# Mutations in a nanobody directed at a Burkholderiales RidA family protein

A surface rich in charged side chains and exposed backbone poses a chemical problem: its polar groups are already well solvated, and a binder must compensate for the water it displaces. The target here, a RidA family protein from Burkholderiales, presented such a surface, made of largely acidic helices and their adjoining loops.

Target sequence: MGNLICSSGIGGKDPADGQLPPDAASQARLAFDNMERLLEAGGATLADVAKLTVYAKDNSVRQAINTEWLRCFPDAADRPARHILIQDLQHGMWLQLEFIALIQKAG

Starting nanobody (VHH) sequence: QVQLQESGGGLVQAGGSLRLSCAASGNIYSIHAVGWYRQAPGKERELVASISSVGGTYYADSVKGRFTISRDNAKNTVYLQMNSLKPEDTAVYYCAAILRAVKRGDLYLPEAYDYWGQGTQVTVSS

Here is the predicted structure of the unmutated complex.
């Protein structure tokens, strides 16, 4: 547990007001930013992510997911594993993220 | 391609304040973090503060409580507010940007930063 971080579902709510924007692009940006916030709170960074699972409402979200994926993991040689699954999500949700991260401790 | 331009340096008496600015232009969407480094004569370059794209901050122990890093996304500018300045804060201050995720420990390494500004001199007189 000390060097392994497993998240629950991370949605695209804006942390400033708790609102879920209506469009997929805004939700995708916020979901990936919320993932980074959670990693930072746990003493980790995006570079520590080993696997990312994306639960998508349908295939129309894939471009928004890929845009944020490439922004967060621009180096093809260093990307985590990714798996996108189609899932019936709560009303208004375009996507949800779930990650596994590994922190390499000194010593 | 990212360009970084520092401003706000100068001469100030001990106990005074300065605010440094780092304006970013070019492909700024890809910036994951901005750090402020400083280098005094005869010393190694050191990380002073950093701010991530999601607002997470880091401060070196020597400046904690005196310096504040912040970001204005509308202006694509990162600020370093330096209060209670001491003569030992005298240095050239550089802003630098990371375009990729790096491990937390690598934020201290200058080679983790992809782009650097030209630097701005801060001189604190006694």
């Amino acid at each position: 547990m000390g060097n392994l971080i497993c998240s629950s579902g991370i949605g695209g709510k804006d942390p400033a007001d708790g609102q879920l924007p209506p469009d997929a692009a805004s939700q995708a940006r916020l979901a990936f930013d919320n993932m980074e916030r959670l990693l930072e709170a746990g003493g980790a960074t995006l570079a520590d992510v080993a696997k990312l699972t994306v639960y998508a409402k349908d295939n129309s979200v894939r471009q928004a997911i890929n845009t944020e994926w490439l922004r967060c993991f621009p180096d093809a040689a260093d990307r985590p594993a990714r798996h996108i699954l189609i899932q019936d999500l709560q009303h208004g949700m375009w996507l949800q993220l779930e990650f596994i991260a590994l922190i390499q401790k000194a010593g | 391609q990212v360009q970084l331009q520092e401003s706000g340096g100068g001469l100030v008496q001990a106990g005074g304040s300065l605010r440094l600015s780092c304006a970013a232009s070019g492909n700024i969407y890809s910036i994951h973090a901005v750090g402020w480094y400083r280098q005094a004569p005869g010393k190694e370059r050191e990380l002073v503060a950093s701010i991530s794209s999601v607002g997470g901050t880091y401060y070196a122990d020597s400046v904690k409580g005196r310096f504040t890093i912040s970001r204005d996304n509308a202006k694509n500018t990162v600020y370093l507010q330096m209060n209670s300045l001491k003569p030992e804060d005298t240095a050239v201050y550089y802003c630098a940007a990371i375009l990729r995720a790096v491990k937390r420990g690598d934020l201290y390494l200058p080679e983790a930063y992809d782009y650097w500004g030209q630097g701005t001199q801060v001189t604190v007189s006694s």

All structures and effects came from computation rather than experiment. Residues were numbered sequentially along each chain, not by an antibody scheme. Each mutant was made from and compared with the incumbent, the best design up to that point.

## 1. V54I/L99S

The predicted effect of V54I/L99S was to weaken binding. Val54, in CDR2, had rested against target Asp33, Glu36 and Arg37, whereas Leu99, in CDR3, had no stable contact. The mutant could not be placed reliably. Either the extra methylene at 54 or the loss of hydrophobic bulk at 99 could have been responsible.

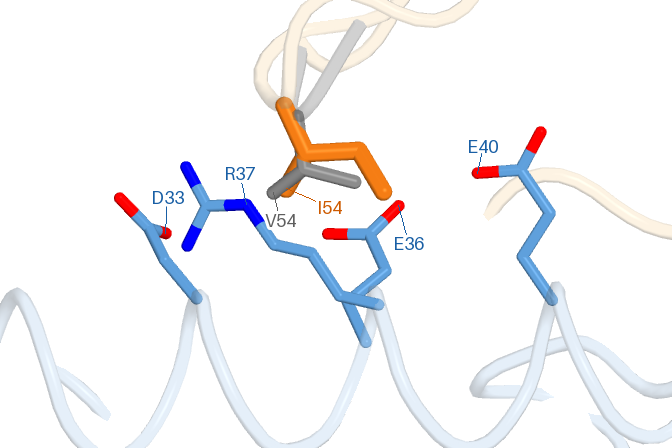
V54I beside target Asp33, Glu36, Arg37 and Glu40, with the old side chain gray, the new one orange and target residues blue. Only one of the repeated predictions is pictured each time, with dashes for its possible hydrogen bonds; the text follows the consensus of the predictions, so the two can differ.

## 2. Y29E

The Y29E mutant was expected to bind about as well as the incumbent. In CDR1, Tyr29 had hydrogen-bonded to target Glu68 and Arg71 and leaned on the latter. Glutamate instead formed a salt bridge with target Arg29, while binder Ser53 lost its hydrogen bond to target Glu36. Gains and losses apparently cancelled, and tyrosine was kept.

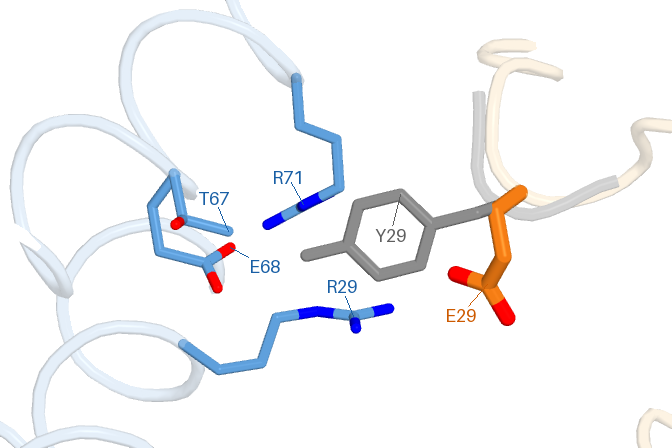
Y29E with target Arg29, Thr67, Glu68 and Arg71.

## 3. G56P/L99T

Per the model, G56P/L99T probably impaired recognition of the target. The backbone of Gly56, in CDR2, had hydrogen-bonded to target Glu40, and Leu99 had no regular partner. No dependable complex emerged. Proline lacks an amide hydrogen and restricts the backbone, which could have disturbed CDR2, but its effect was not separated from that of Thr99.

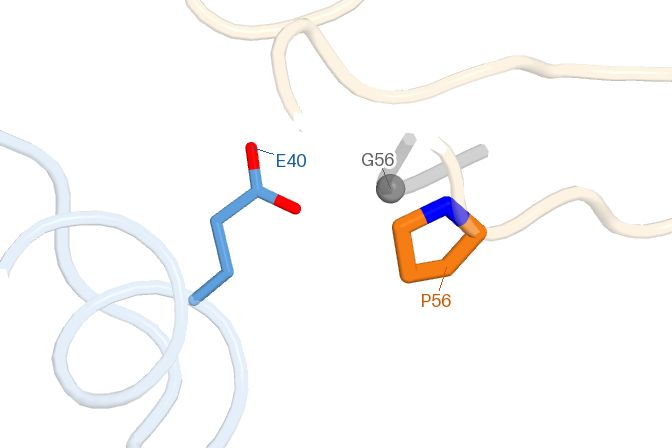
G56P with target Glu40.

## 4. Y29K

After Y29K, computed affinity was reduced. Tyrosine's contacts with target Glu68 and Arg71 gave way to an uncertain binding mode, so no contacts could be assigned to lysine and the cause remained unclear.

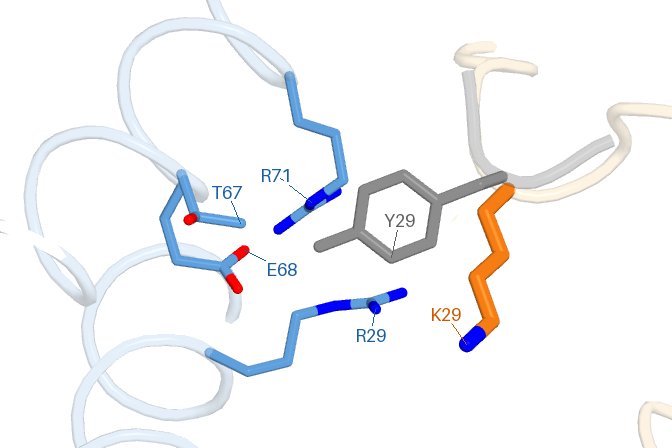
Y29K with target Arg29, Thr67, Glu68 and Arg71.

## 5. R100K/G105Q

The modelled effect of R100K/G105Q, both in CDR3, was to strengthen binding. Arg100 had only grazed target Pro74, whereas lysine lay along Pro74 and Asp75 and formed a salt bridge with Asp75. Gln105 brushed target Gln104, where glycine had made no lasting contact, and binder Gly56 lost its hydrogen bond to target Glu40. The new ion pair was a plausible source of the gain, although neither mutation was tested alone. The double mutant became the incumbent.

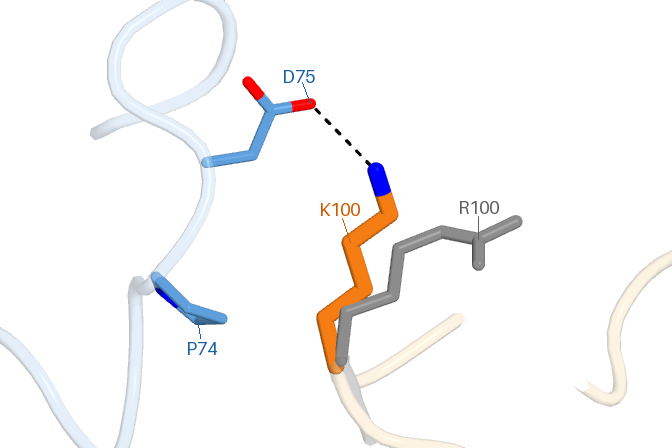
R100K with target Pro74 and Asp75.

## 6. G56E

The G56E mutant was predicted to bind far less avidly than the incumbent. Gly56 had sat at the fringe of target Glu40, and with glutamate there the nanobody had no well-defined placement. Repulsion between neighbouring carboxylates was a reasonable inference.

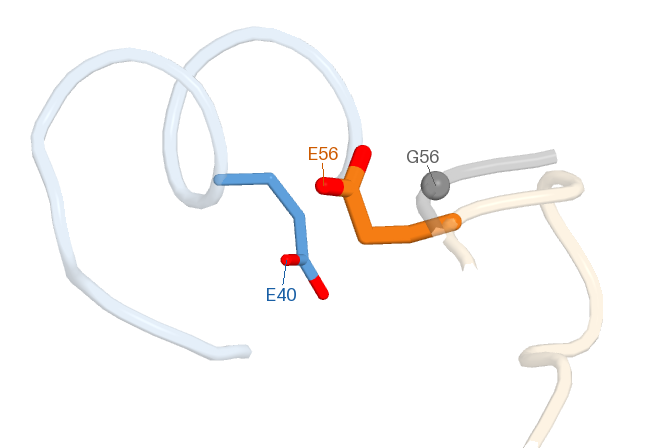
G56E with target Glu40.

## 7. Y29R

According to the model, Y29R probably left recognition intact. In this incumbent, Tyr29 only skimmed target Arg29 and Arg71, and arginine kept a marginal contact with Arg71. With both glutamate and arginine tolerated, charge alone could not explain the earlier lysine result. Tyrosine stayed.

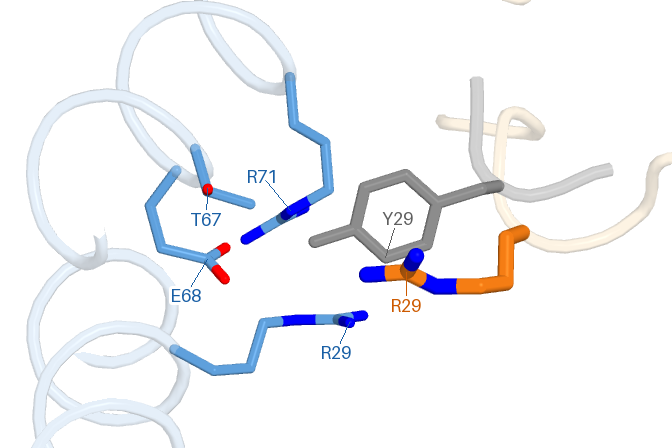
Y29R with target Arg29, Thr67, Glu68 and Arg71.

## 8. V54T/Q105R

Following V54T/Q105R, predicted affinity was sharply reduced. Val54 had nestled among target Asp33, Glu36, Arg37 and Glu40, while Gln105 had just reached target Gln104. The mutant gave no trustworthy complex. Threonine keeps valine's shape but replaces a methyl with a hydroxyl, which may have been costly to bury; the added charge at 105 could also have contributed.

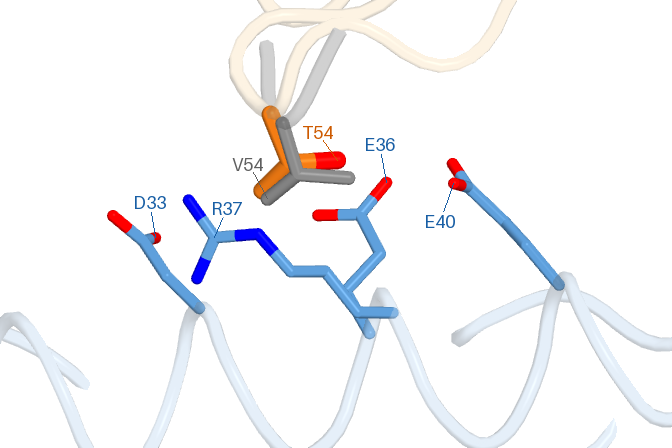
V54T with target Asp33, Glu36, Arg37 and Glu40.

## 9. I98N

The computed effect of I98N was to tighten binding. Neither isoleucine nor asparagine at this position near the start of CDR3 touched the target consistently, so contacts did not explain the gain. An influence on loop conformation was possible. Asn98 was carried forward.

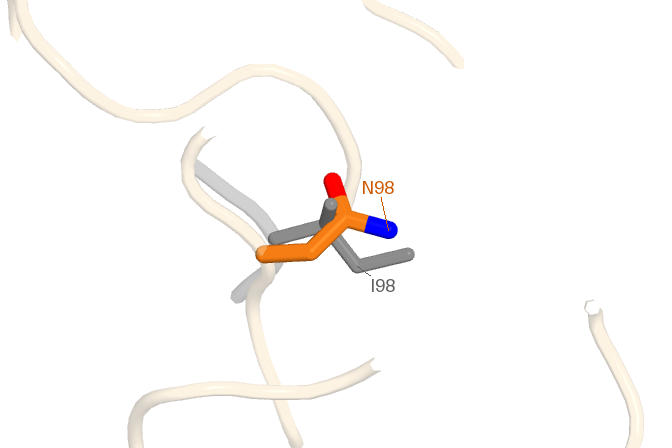
I98N, with no target residue close enough to be drawn.

## 10. Q105D

The Q105D mutant was expected to bind much as the incumbent did. A glancing contact with target Gln104 was exchanged for an equally slight one with target Ala106. The position appeared peripheral enough to accept a negative charge, and glutamine was retained.

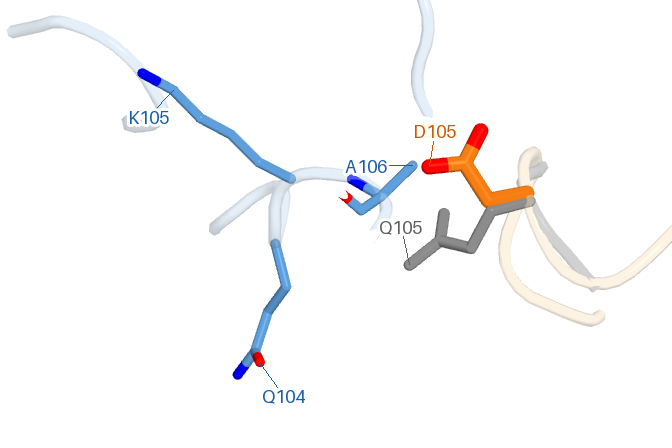
Q105D with target Gln104, Lys105 and Ala106.

## 11. S52T

In the model, S52T probably preserved recognition. Serine and threonine at this CDR2 position both hydrogen-bonded to target Glu40. The hydroxyl seemed to be the useful feature, with the added methyl making little difference. Ser52 remained.

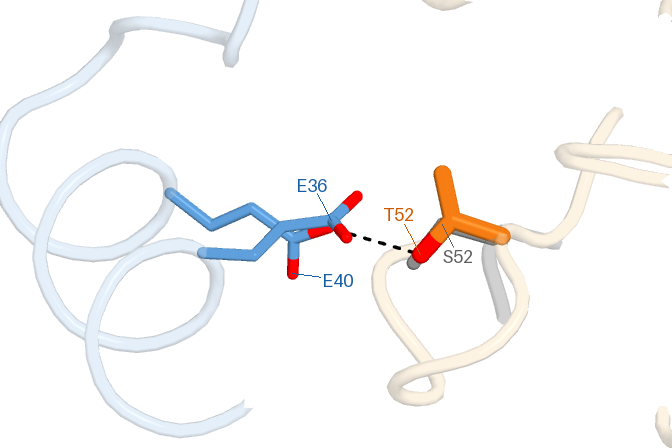
S52T with target Glu36 and Glu40.

## 12. G56T

With G56T, modelled affinity was essentially unchanged. Glycine had bonded to target Glu40 through its backbone; threonine also hydrogen-bonded to that residue and rested against it. Position 56 could therefore hold a small neutral side chain, although the extra contact brought no evident benefit and glycine was kept.

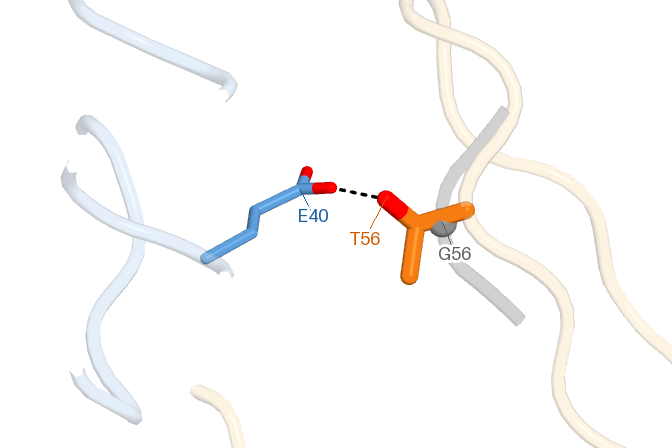
G56T with target Glu40.

## 13. V54R/G56H

The predicted consequence of V54R/G56H was a severe weakening of binding. The incumbent had Val54 against target Asp33, Glu36 and Arg37, and the Gly56 backbone bonded to Glu40. The mutant's position on the target was unresolved. Although arginine might seem suited to an acidic helix, two bulky side chains may have crowded this close approach, and neither could be blamed individually.

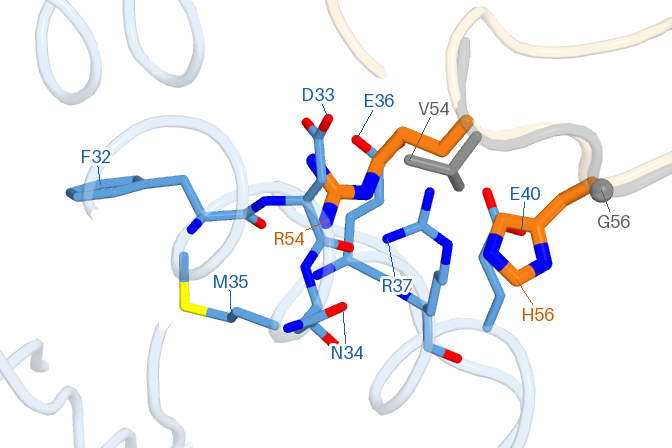
V54R/G56H laid onto the earlier design's pose, with target residues including Asp33, Glu36, Arg37 and Glu40.

## 14. V54S

The V54S mutant was expected to bind much more weakly than the incumbent. Serine still touched target Glu36 and gained a hydrogen bond to Glu40, but gave up valine's packing against Asp33 and Arg37. This single mutation suggested that nonpolar contact with the carbon portions of these charged side chains was worth more than an added polar bond.

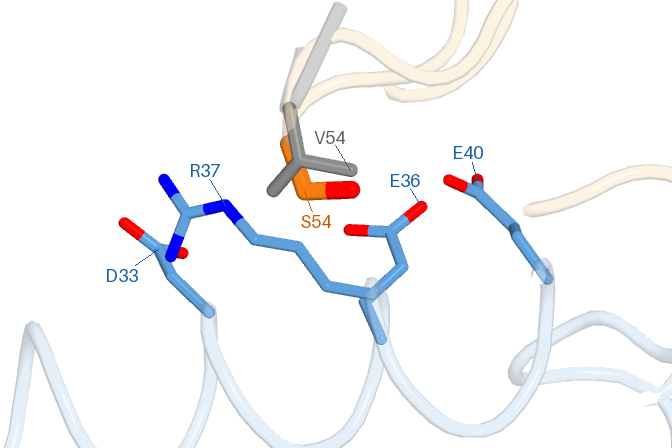
V54S with target Asp33, Glu36, Arg37 and Glu40.

## 15. S52K

Per the model, S52K probably hindered recognition. In place of serine's hydrogen bond to target Glu40, lysine formed salt bridges with Glu36 and Glu40 and lay against the latter. However, binder Val54 lost contact with target Arg37. The longer side chain may have shifted CDR2 from its seat, outweighing the charge complementarity.

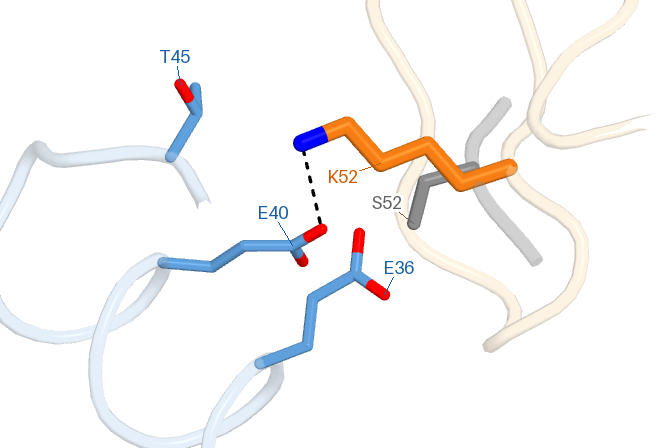
S52K with target Glu36, Glu40 and Thr45.

## 16. L107R

After L107R, computed affinity was improved. Leu107, in CDR3, had not engaged the target steadily, whereas arginine hydrogen-bonded to the backbone of target Gly43. Binder Arg104 also gained a backbone hydrogen bond to target Asp48 and packing against target Ile103. A long hydrogen-bond donor suits an exposed loop carbonyl, and it may have helped seat the neighbouring part of CDR3. This mutant became the incumbent.

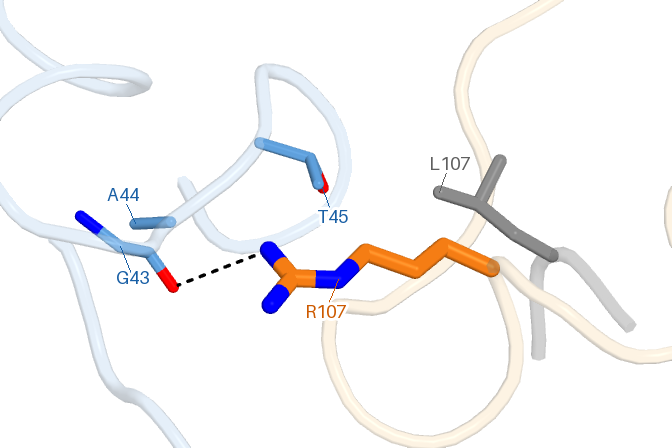
L107R with target Gly43, Ala44 and Thr45.

## 17. V54Q

The modelled effect of V54Q was to weaken binding greatly. Glutamine touched the same target residues as valine, Asp33, Glu36 and Arg37, and added hydrogen bonds to them, so the contacts alone did not account for the loss. As with serine, a polar group here may not have repaid the cost of shedding water.

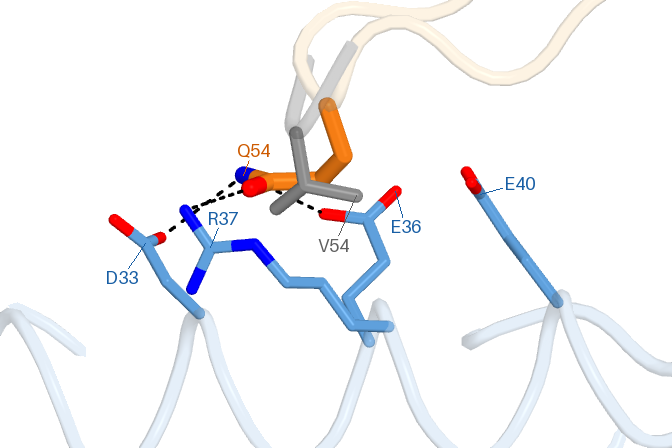
V54Q with target Asp33, Glu36, Arg37 and Glu40.

## 18. K100R/R107L

The K100R/R107L mutant, which restored two starting residues, was predicted to bind less avidly than the incumbent. Lys100 had formed salt bridges with target Asp75 and Asp78, whereas arginine kept only the packing against Pro74. Leu107 lost the bond to target Gly43. Elsewhere, binder Arg104 lost its hydrogen bonds to target Gly43 and Asp48, and binder Ser53 its bond to Glu36, although Gly56 regained its bond to Glu40. The result agreed with the earlier gains without apportioning the loss between the reversions.

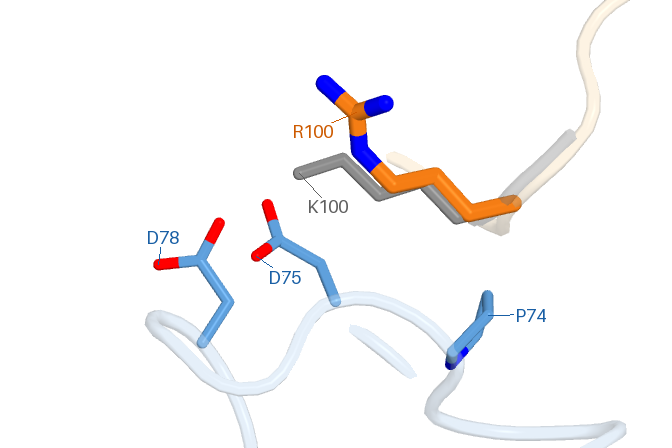
K100R with target Pro74, Asp75 and Asp78.

## 19. V102Y

According to the model, V102Y probably impaired recognition severely. Val102, in CDR3, had hydrogen-bonded through its backbone to target Thr45, and the tyrosine mutant found no convincing orientation. Tyrosine has the same backbone groups, so the aromatic ring may have prevented the close approach that this bond required.

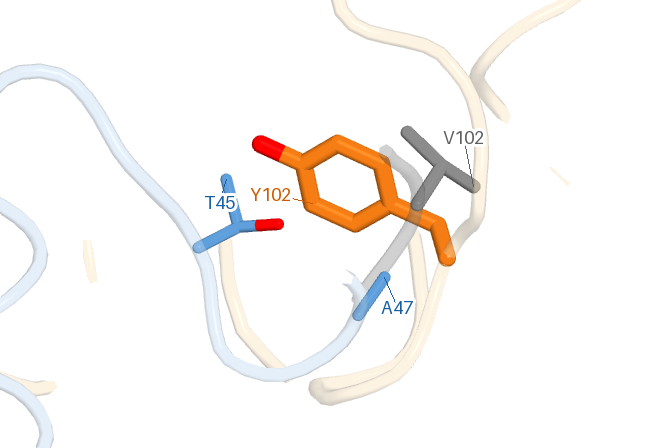
V102Y with target Thr45 and Ala47.

## Final design and requirements of the site

The best design was that of mutant 16, carrying I98N/R100K/G105Q/L107R. It was predicted to bind far better than the starting nanobody, and its interface was modelled with moderate confidence.

Final sequence: QVQLQESGGGLVQAGGSLRLSCAASGNIYSIHAVGWYRQAPGKERELVASISSVGGTYYADSVKGRFTISRDNAKNTVYLQMNSLKPEDTAVYYCAANLKAVKRQDRYLPEAYDYWGQGTQVTVSS

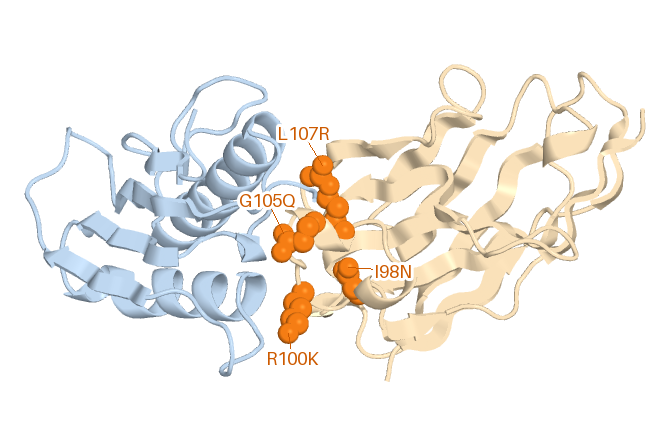
The final complex, with the target pale blue, the binder pale orange and side chains that differ from the start as orange spheres.

Against the target helix spanning Asp33 to Glu40, the predictions favored compact side chains. Val54 supplied nonpolar packing, and every mutant that replaced it fared worse, although only serine and glutamine were tested alone. Position 52 suited serine or threonine facing target Glu40, and position 56 glycine or threonine. Binder His32 and Ser53, neither of which was varied, hydrogen-bonded to target Glu36.

In CDR3, the predictions favored well-placed basic residues: Lys100 at target Asp75 and Asp78, and Arg107 alongside Arg104 at the backbone of target Gly43. Between them, binder Ala101 contacted target Leu46, and the Val102 backbone bonded to target Thr45. Asn98 was preferred without a direct contact, while positions 29 and 105 tolerated some variation.

The predictions argued against polar residues at 54, glutamate at 56, lysine at 29 or 52, and tyrosine at 102. Overall, they favored positive charge on CDR3 and a close, uncharged fit of CDR2 against the helix, where extra hydrogen bonds or salt bridges were no substitute for the valine's packing.